# Swapping side chains on a minibinder against an SDR oxidoreductase

The starting design was an 86-residue minibinder that lay along a strand of its target, an SDR family NAD(P)-dependent oxidoreductase sequence from Pseudomonadota. All structures and effects on binding described here were computed, not measured.

Target sequence: MRMNRLLNKVAIITGASSGIGRTTAKLFAQEGAEVVVAARREHELDLLVTEIVQAGGEAKAFTGDFS

Starting design: LNFVQRVLEDEKIFEALSYKNYVVVELSDGTRVIVAIDKNTVVFIVITPSGKVKESSITVDFNEPGLEEVTIEVDGKKYEIFFIHA

Predicted structure:
Amino acid sequence: MRMNRLLNKVAIITGASSGIGRTTAKLFAQEGAEVVVAARREHELDLLVTEIVQAGGEAKAFTGDFS
Amino acid sequence: LNFVQRVLEDEKIFEALSYKNYVVVELSDGTRVIVAIDKNTVVFIVITPSGKVKESSITVDFNEPGLEEVTIEVDGKKYEIFFIHA
Repeated sequence: MRMNRLLNKVAIITGASSGIGRTTAKLFAQEGAEVVVAARREHELDLLVTEIVQAGGEAKAFTGDFS
Repeated sequence: LNFVQRVLEDEKIFEALSYKNYVVVELSDGTRVIVAIDKNTVVFIVITPSGKVKESSITVDFNEPGLEEVTIEVDGKKYEIFFIHA
């Protein structure tokens, strides 16, 4: 298993509350990256951050519209 | 001059802090990464604990999914940043 391939890396993911963005954020955090998850819906971002942190990762939510 | 005064006087940092869409990420070594987005331009500002500053920017087509990798070198260290737009 290749853990920590992204240790000490920073990843900013827009569209992170659902779909591919959500999956990508979880994978990057699993590999050791500090993840900023960005989307319009604060509640869904908070859920994602909680899930990542409970799995041992690091994440910060940023609510906004990136269109 | 001290860190706060330098930050306020740097035109690029001041511009980034005035954006509606920015985030500050603090790394384990105390380095701060400011990410600001203005339409298709994403600006990255790295500020070391010693107050050294480096800026980089990329152009992003938000109509298509993509991954951009940005490497910023400041104070002899390389900071790798991934910007994923889905």

The binder's fifth strand, Glu80 to Ile84, paired through backbone hydrogen bonds with target Val10, Ile12 and Thr14. Binder Phe82 and Ile84 both leaned on target Phe28, and binder Glu80 formed a salt bridge with target Lys9. Nearby, binder Asn21 and Val23 rested against target Phe62, and binder Ile37 against target Phe66.

Each candidate added swaps to the best design so far and was compared with it. Swaps always name binder residues.

## Val25Gln + Ser28His

Both positions lay in a loop, where Val25 grazed target Glu34, Val36 and Lys60, and Ser28 had no lasting contact. The modelled interaction stayed about the same. His28 hydrogen-bonded to target Glu34 and Glu58, but such bonds may barely repay the cost of displacing water. The starting design was kept.

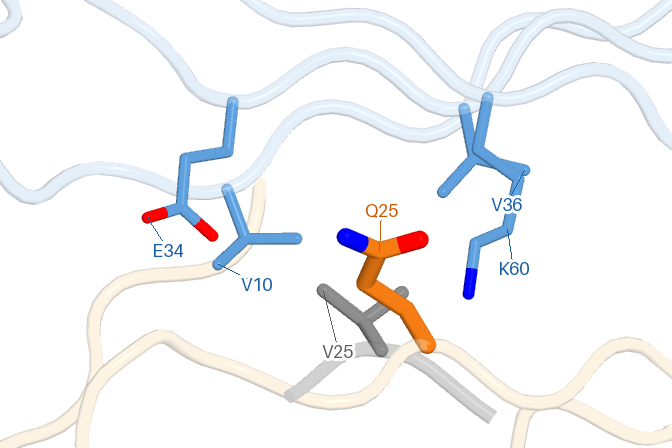
Val25Gln near target Val10, Glu34, Val36 and Lys60, with the old side chain gray, the new one orange and target residues blue. Here and below, any dashes link polar atoms that lie close in one sampled model; the text counts only contacts that most of the models share.

## Phe62Ala + Phe82Trp + Ile84Gln

Binder Phe62, in a loop, brushed target Thr14 and Phe66. Phe82 lay against target Leu6, Lys9, Ala11 and Phe28, and Ile84 against target Ile13 and Phe28. This candidate ranked lower, with no reliable pose. A larger ring and a polar amide may have fitted that largely hydrophobic patch poorly.

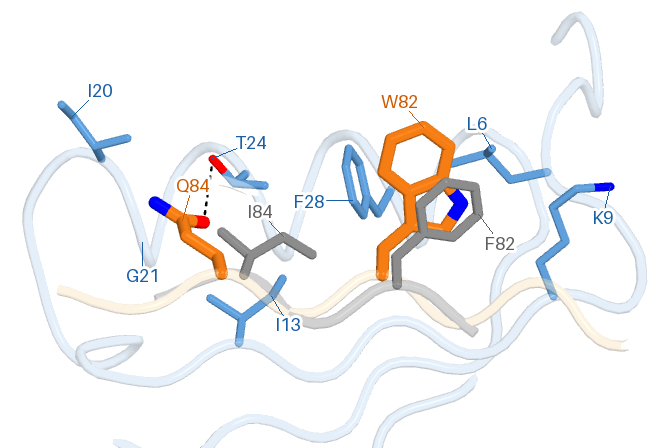
Phe82Trp and Ile84Gln near target Leu6, Ile13 and Phe28.

## Tyr22Asp + Ile58Val + Ile84Ala

Loop residue Tyr22 skimmed target Phe62, Ile58 in the third strand made no steady contact, and Ile84 covered target Ile13 and Phe28. The calculation disfavored the set and could not place the binder confidently. Losing Ile84's hydrophobic bulk was a plausible cause.

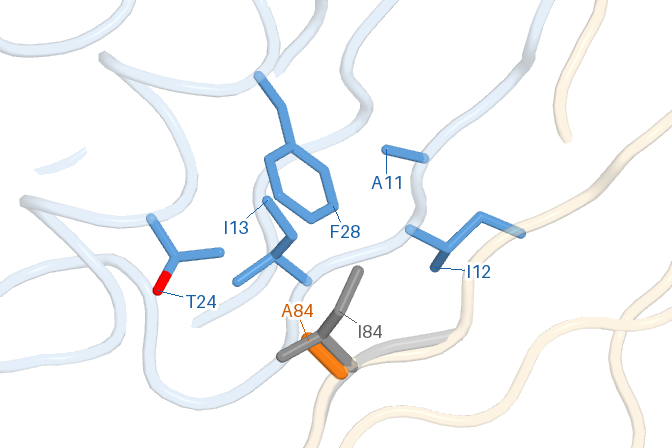
Ile84Ala near target Ile13, Thr24 and Phe28.

## Val25Ile + Leu27Val

Val25 lightly touched target Glu34, Val36 and Lys60, as Leu27 did target Val10 and Glu34. These conservative loop swaps were expected to hurt. No dependable pose emerged, and the faint original contacts did not explain why.

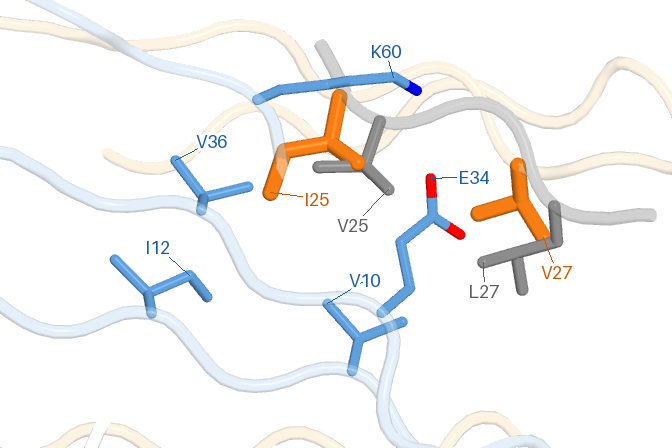
Val25Ile and Leu27Val near target Val10, Glu34 and Val36.

## Tyr22His + Leu27Gly + Phe82Trp

Tyr22 and Leu27 only grazed the target, whereas Phe82 nestled among target Leu6, Lys9, Ala11 and Phe28. The candidate ranked lower, and its placement was uncertain. Tryptophan may have been too large, or glycine may have loosened the loop.

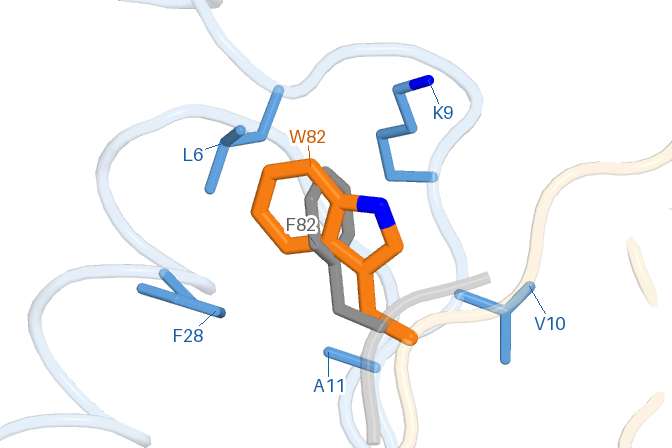
Phe82Trp near target Leu6, Lys9, Ala11 and Phe28.

## Glu80Thr + Ile84Arg

Glu80 held the salt bridge to target Lys9, and Ile84 sat on target Ile13 and Phe28. The pair was expected to reduce affinity and gave no trustworthy pose. Removing a charge pair or putting a charge against a hydrophobic surface could each have been responsible.

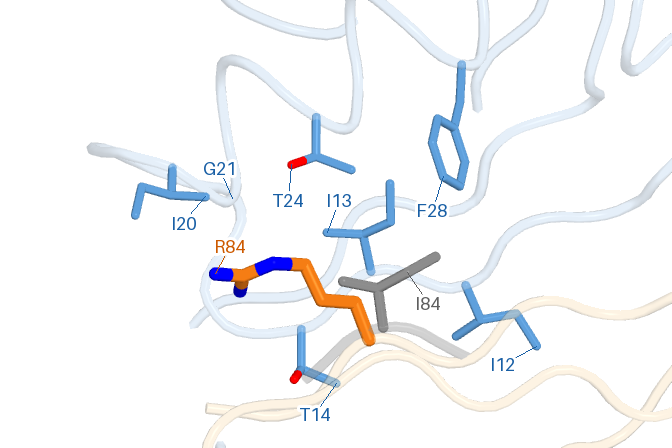
Ile84Arg near target Ile13, Thr24 and Phe28.

## Phe83Lys + Ile84Ala

These neighbors pointed to opposite faces of the paired strands, Phe83 toward target Ile12 and Thr14, and Ile84 toward target Ile13 and Phe28. The modelled interaction got weaker, without a settled pose. Both faces had probably lost hydrophobic cover.

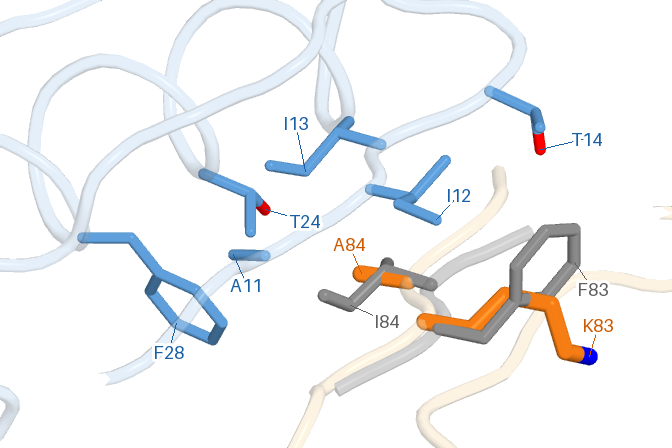
Ile84Ala and Phe83Lys near target Ile12, Ile13, Thr14 and Phe28.

## Ser18Gly + His85Asn

Loop residue Ser18 had no steady contact, and His85, ending the fifth strand, just reached target Thr14. The modelled interaction became much stronger, and both swaps were carried forward.

Asn85 hydrogen-bonded to target Thr14, suggesting that a compact amide suited this small polar partner. Elsewhere, binder Asn21 bonded to the backbone of target Thr63, binder Ser28 bonded to target Asn8, and binder Phe44 settled on target Ile12. Gly18 stayed clear of the target but may have helped through loop flexibility, so neither swap could be credited alone.

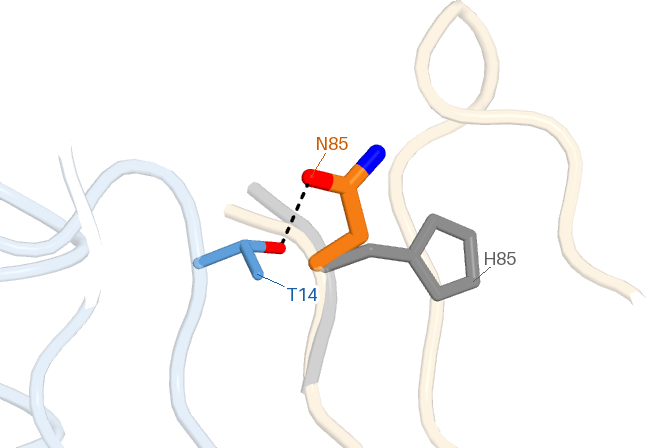
His85Asn beside target Thr14.

## Phe14Met + Ala36Gly + Glu55Ser

Phe14 in the first helix and Glu55 in the third strand made no regular contact, while Ala36 in the first strand brushed target Phe62. The calculation favored this candidate, which became the best design so far. No new contact explained the gain, and binder Asn21 even lost its bond to target Thr63.

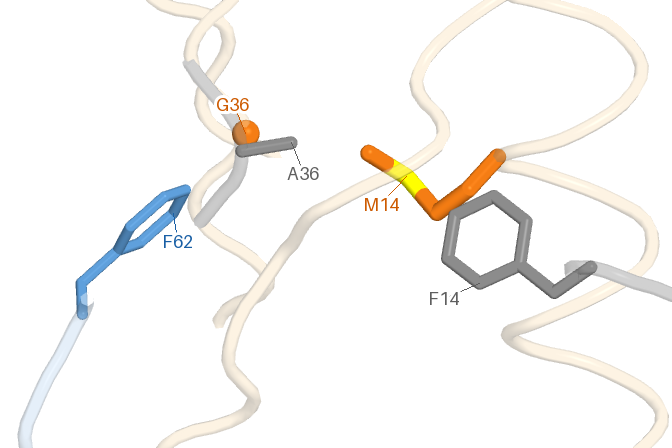
Ala36Gly and Phe14Met, shown with target Phe62.

## Leu27Phe + Ile37Ala

Leu27 now rested on target Glu34, and Ile37, in the first strand, spanned target Phe62 and Phe66. The swaps were expected to hurt. Phe27 lay on target Val10 instead, Ala37 reached only target Phe66, and binder Asn21, Phe44 and Phe62 lost packing contacts. Alanine was probably too short to bridge the two rings.

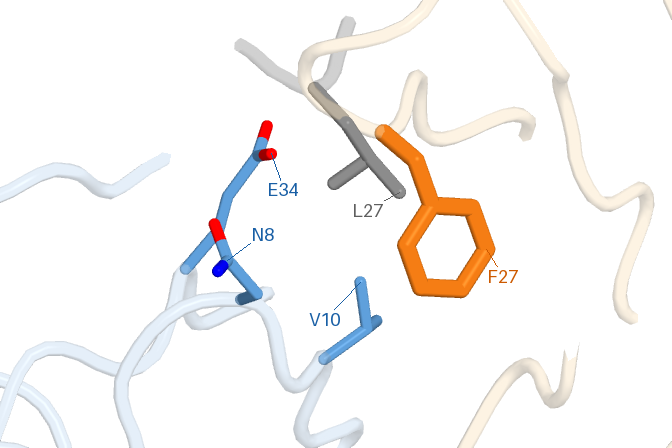
Leu27Phe near target Asn8, Val10 and Glu34.

## Tyr22Met + Ile37Thr + Phe44Met

Tyr22 grazed target Phe62, Ile37 lay across target Phe62 and Phe66, and Phe44, in the second strand, covered target Ile12. This candidate ranked far lower. Thr37 kept only target Phe66, and Met44 scarcely reached target Ile12. Thinner packing in two places likely contributed.

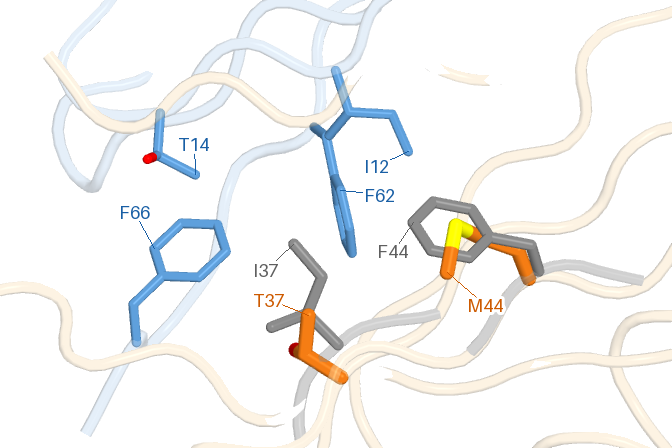
Ile37Thr and Phe44Met near target Ile12, Phe62 and Phe66.

## Ile37Val + Phe82Trp + Ile84Ser

Ile37 touched target Phe62 and Phe66, while Phe82 and Ile84 shared target Phe28. The modelled interaction weakened sharply. Val37 kept both partners and the strands stayed paired, but Trp82 lost target Leu6 and Phe28, and Ser84 lost target Thr24 and Phe28. Backbone pairing apparently could not make up for that side-chain packing.

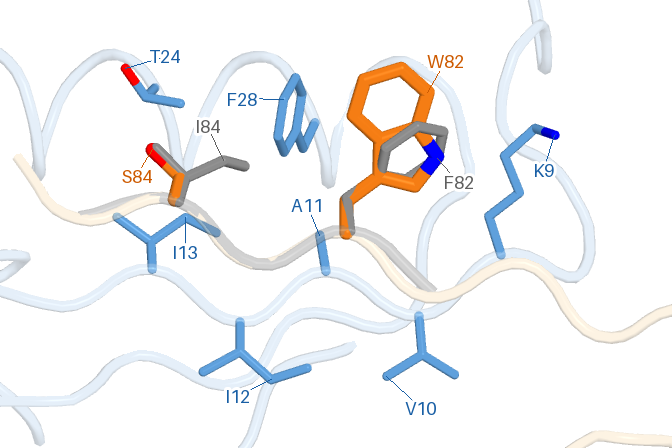
Phe82Trp and Ile84Ser near target Ala11, Ile13, Thr24 and Phe28.

## Val25Leu + Ile37Gln

Val25 sat against target Glu34, and Ile37 against target Phe62 and Phe66. The ranking hardly moved, so the swaps were not kept. Leu25 shifted to target Val36 and Lys60, while Gln37 retained both rings and hydrogen-bonded to the backbone of target Asp65. Reach may therefore have mattered more than strict hydrophobicity at position 37.

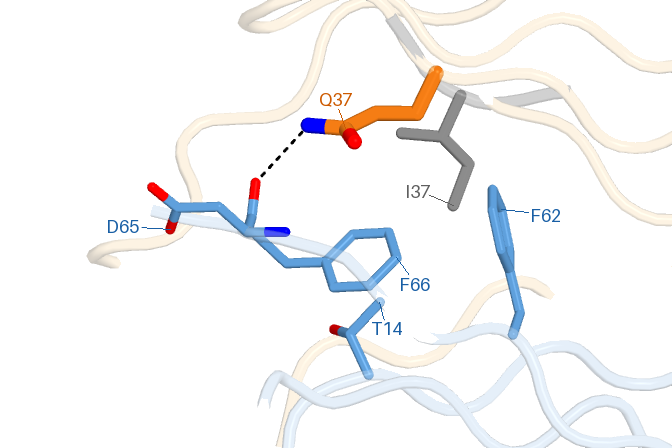
Ile37Gln near target Phe62, Asp65 and Phe66.

## Phe83Asn + Ala86Leu

Phe83 covered target Ile12 and Thr14, and the terminal Ala86 paired with the backbone of target Thr14. The combination was expected to reduce affinity. Leu86 gained target Ile20 and Thr24, but Asn83 barely met target Ile12, and binder Phe82 slipped off target Phe28. These central losses seemed to outweigh the gain at the end.

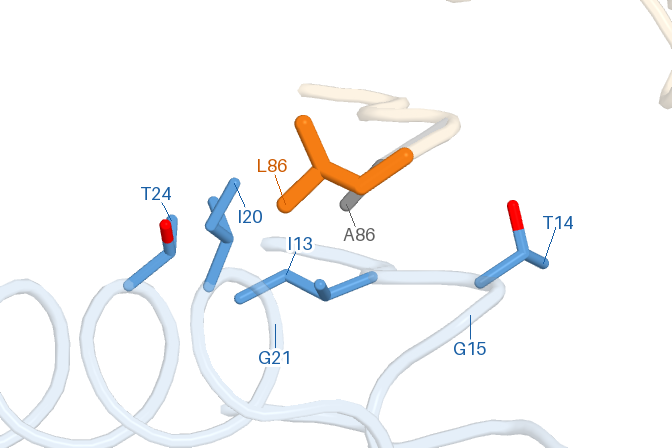
Ala86Leu near target Thr14, Ile20 and Thr24.

## Val33Gln + Phe82Glu

Val33, in the first strand, skimmed target Val10, while Phe82 filled the space by target Leu6, Lys9, Ala11 and Phe28. The calculation strongly disfavored this pair. The binder shifted, bringing Gln33 to target Gly19 and Ile20, and Glu82 kept only its backbone pairing with target Ile12. A carboxylate was probably a poor substitute for the ring.

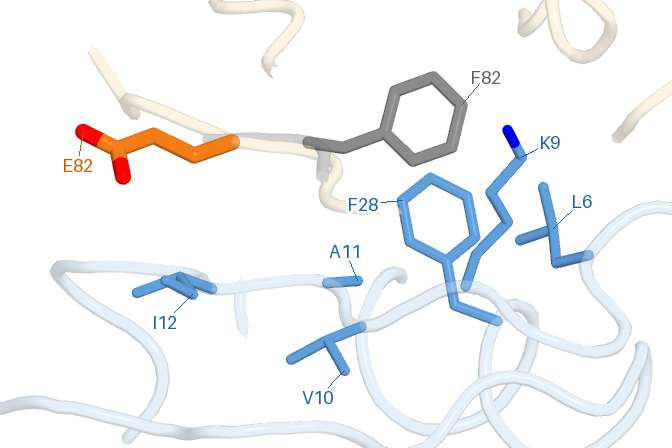
Phe82Glu near target Leu6, Lys9, Ala11 and Phe28.

## Val25Pro + Leu27Phe + Ile47Val

Val25 and Leu27 both leaned on target Glu34, whereas Ile47, in the second strand, had no steady contact. The trio was expected to enhance affinity and was carried forward.

Pro25 contacted target Val10, Glu34 and Val36, and Phe27 spread over target Asn8, Lys9 and Val10. Binder Glu26 gained a backbone hydrogen bond to target Glu34, though binder Val24 lost its bond to target Lys60 and binder Phe44 eased off target Ile12. Proline may have stiffened the loop in a shape that presented the ring well. Leu27Phe had earlier ranked lower alongside Ile37Ala, so its effect could not be separated from its companions.

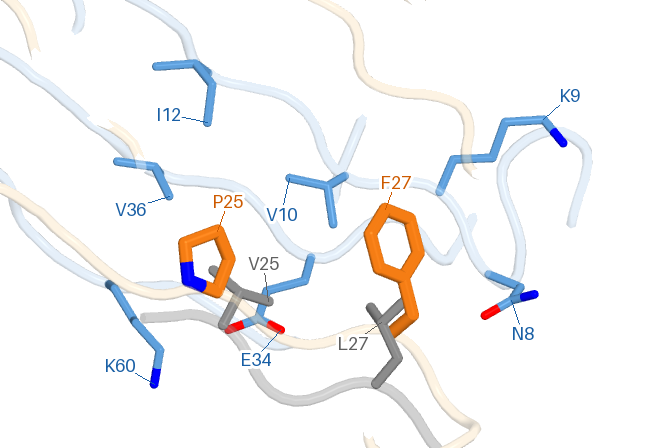
Val25Pro and Leu27Phe near target Asn8, Lys9, Val10, Glu34 and Val36.

## Phe44Lys + Phe82Leu + Phe83Glu

Phe44 now only brushed target Ile12, Phe82 still met target Leu6, Lys9, Ala11 and Phe28, and Phe83 lay on target Ile12 and Thr14. The candidate ranked much lower and had no credible pose. Removing three rings while adding two charges near target Ile12 probably disrupted the hydrophobic center.

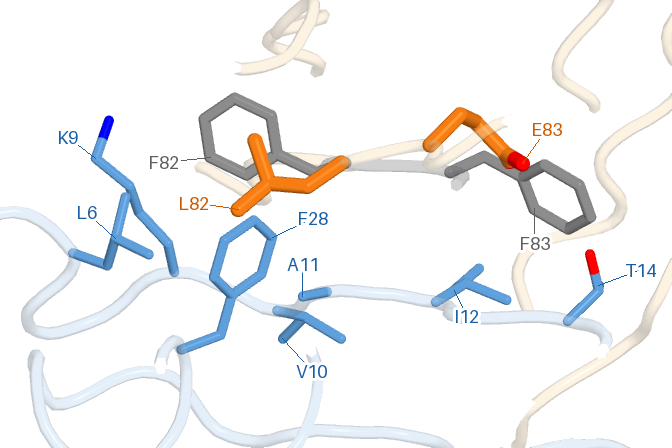
Phe82Leu and Phe83Glu near target Ala11, Ile12, Thr14 and Phe28.

## Glu26Lys + Ile37Ser + Phe82Gly

Glu26 made its backbone bond to target Glu34, Ile37 bridged target Phe62 and Phe66, and Phe82 occupied the patch around target Phe28. These swaps were expected to hurt badly. Lys26 lost the bond, Ser37 lost target Phe62 while bonding to the backbone of target Phe66, and Gly82 retained only strand pairing. The missing ring was a likely major cost.

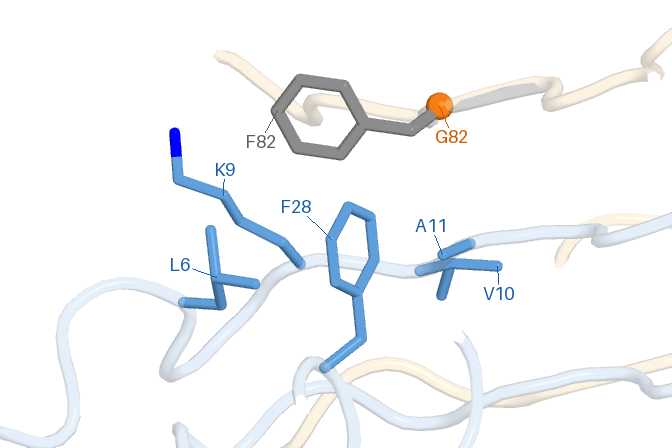
Phe82Gly near target Leu6, Lys9, Ala11 and Phe28.

## Val23Ser + Glu80Asp + Asn85Val

Loop residue Val23 touched target Val36, Lys60 and Phe62. Glu80 lay against target Lys9, by now without a salt bridge, and Asn85 bonded to target Thr14. The modelled interaction got weaker. Asp80 restored the salt bridge, but Ser23 lost target Lys60 and Val85 could not form the side-chain hydrogen bond. The charge pair apparently did not offset those losses.

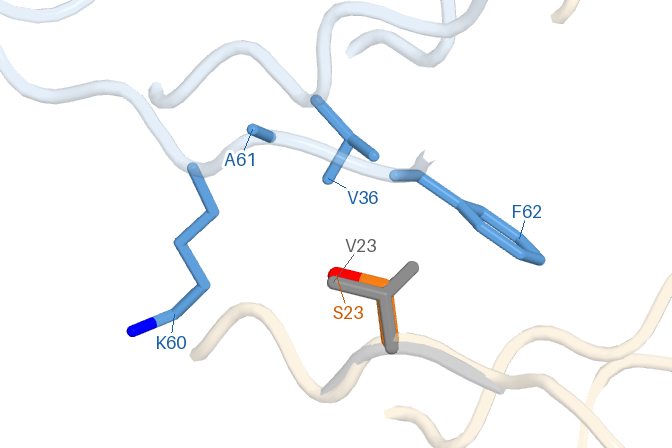
Val23Ser near target Val36, Lys60 and Phe62.

## The final design and what the target wants

The best design overall carried Phe14Met + Ser18Gly + Val25Pro + Leu27Phe + Ala36Gly + Ile47Val + Glu55Ser + His85Asn. It ranked far higher than the start, with a confidently predicted interface.

Final design: LNFVQRVLEDEKIMEALGYKNYVVPEFSDGTRVIVGIDKNTVVFIVVTPSGKVKSSSITVDFNEPGLEEVTIEVDGKKYEIFFINA

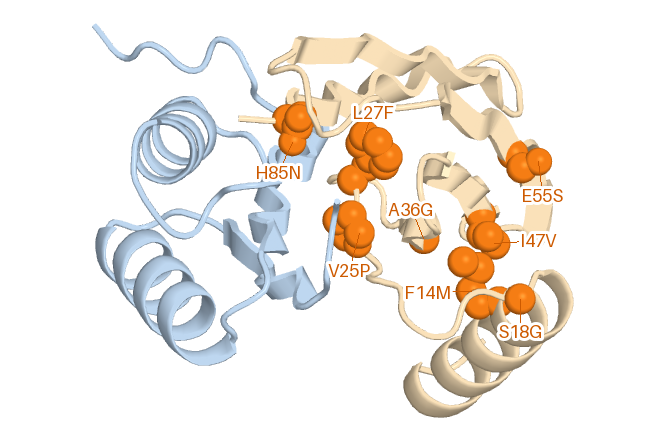
The final complex, with the target pale blue, the binder pale orange and side chains that differ from the start as orange spheres.

The predictions favored a binder strand paired with target Val10, Ile12 and Thr14, with hydrophobic side chains on both faces. Binder Phe82 and Ile84 covered the side with target Phe28, and binder Phe83 covered target Ile12. Every candidate that replaced one of these three ranked lower, though always with other swaps present.

Around that core, the calculation favored designs with a small hydrogen-bonding side chain at binder position 85, facing target Thr14, and enough reach at binder position 37 to span target Phe62 and Phe66. The best loop combined binder Val23, Pro25 and Phe27 over the surface formed by target Val10 and Val36.

The predictions argued against charged, polar or very small residues at binder positions 82 to 84, tryptophan at 82, and side chains too short to bridge at 37. Extra hydrogen bonds or salt bridges did not rescue candidates that gave up central packing.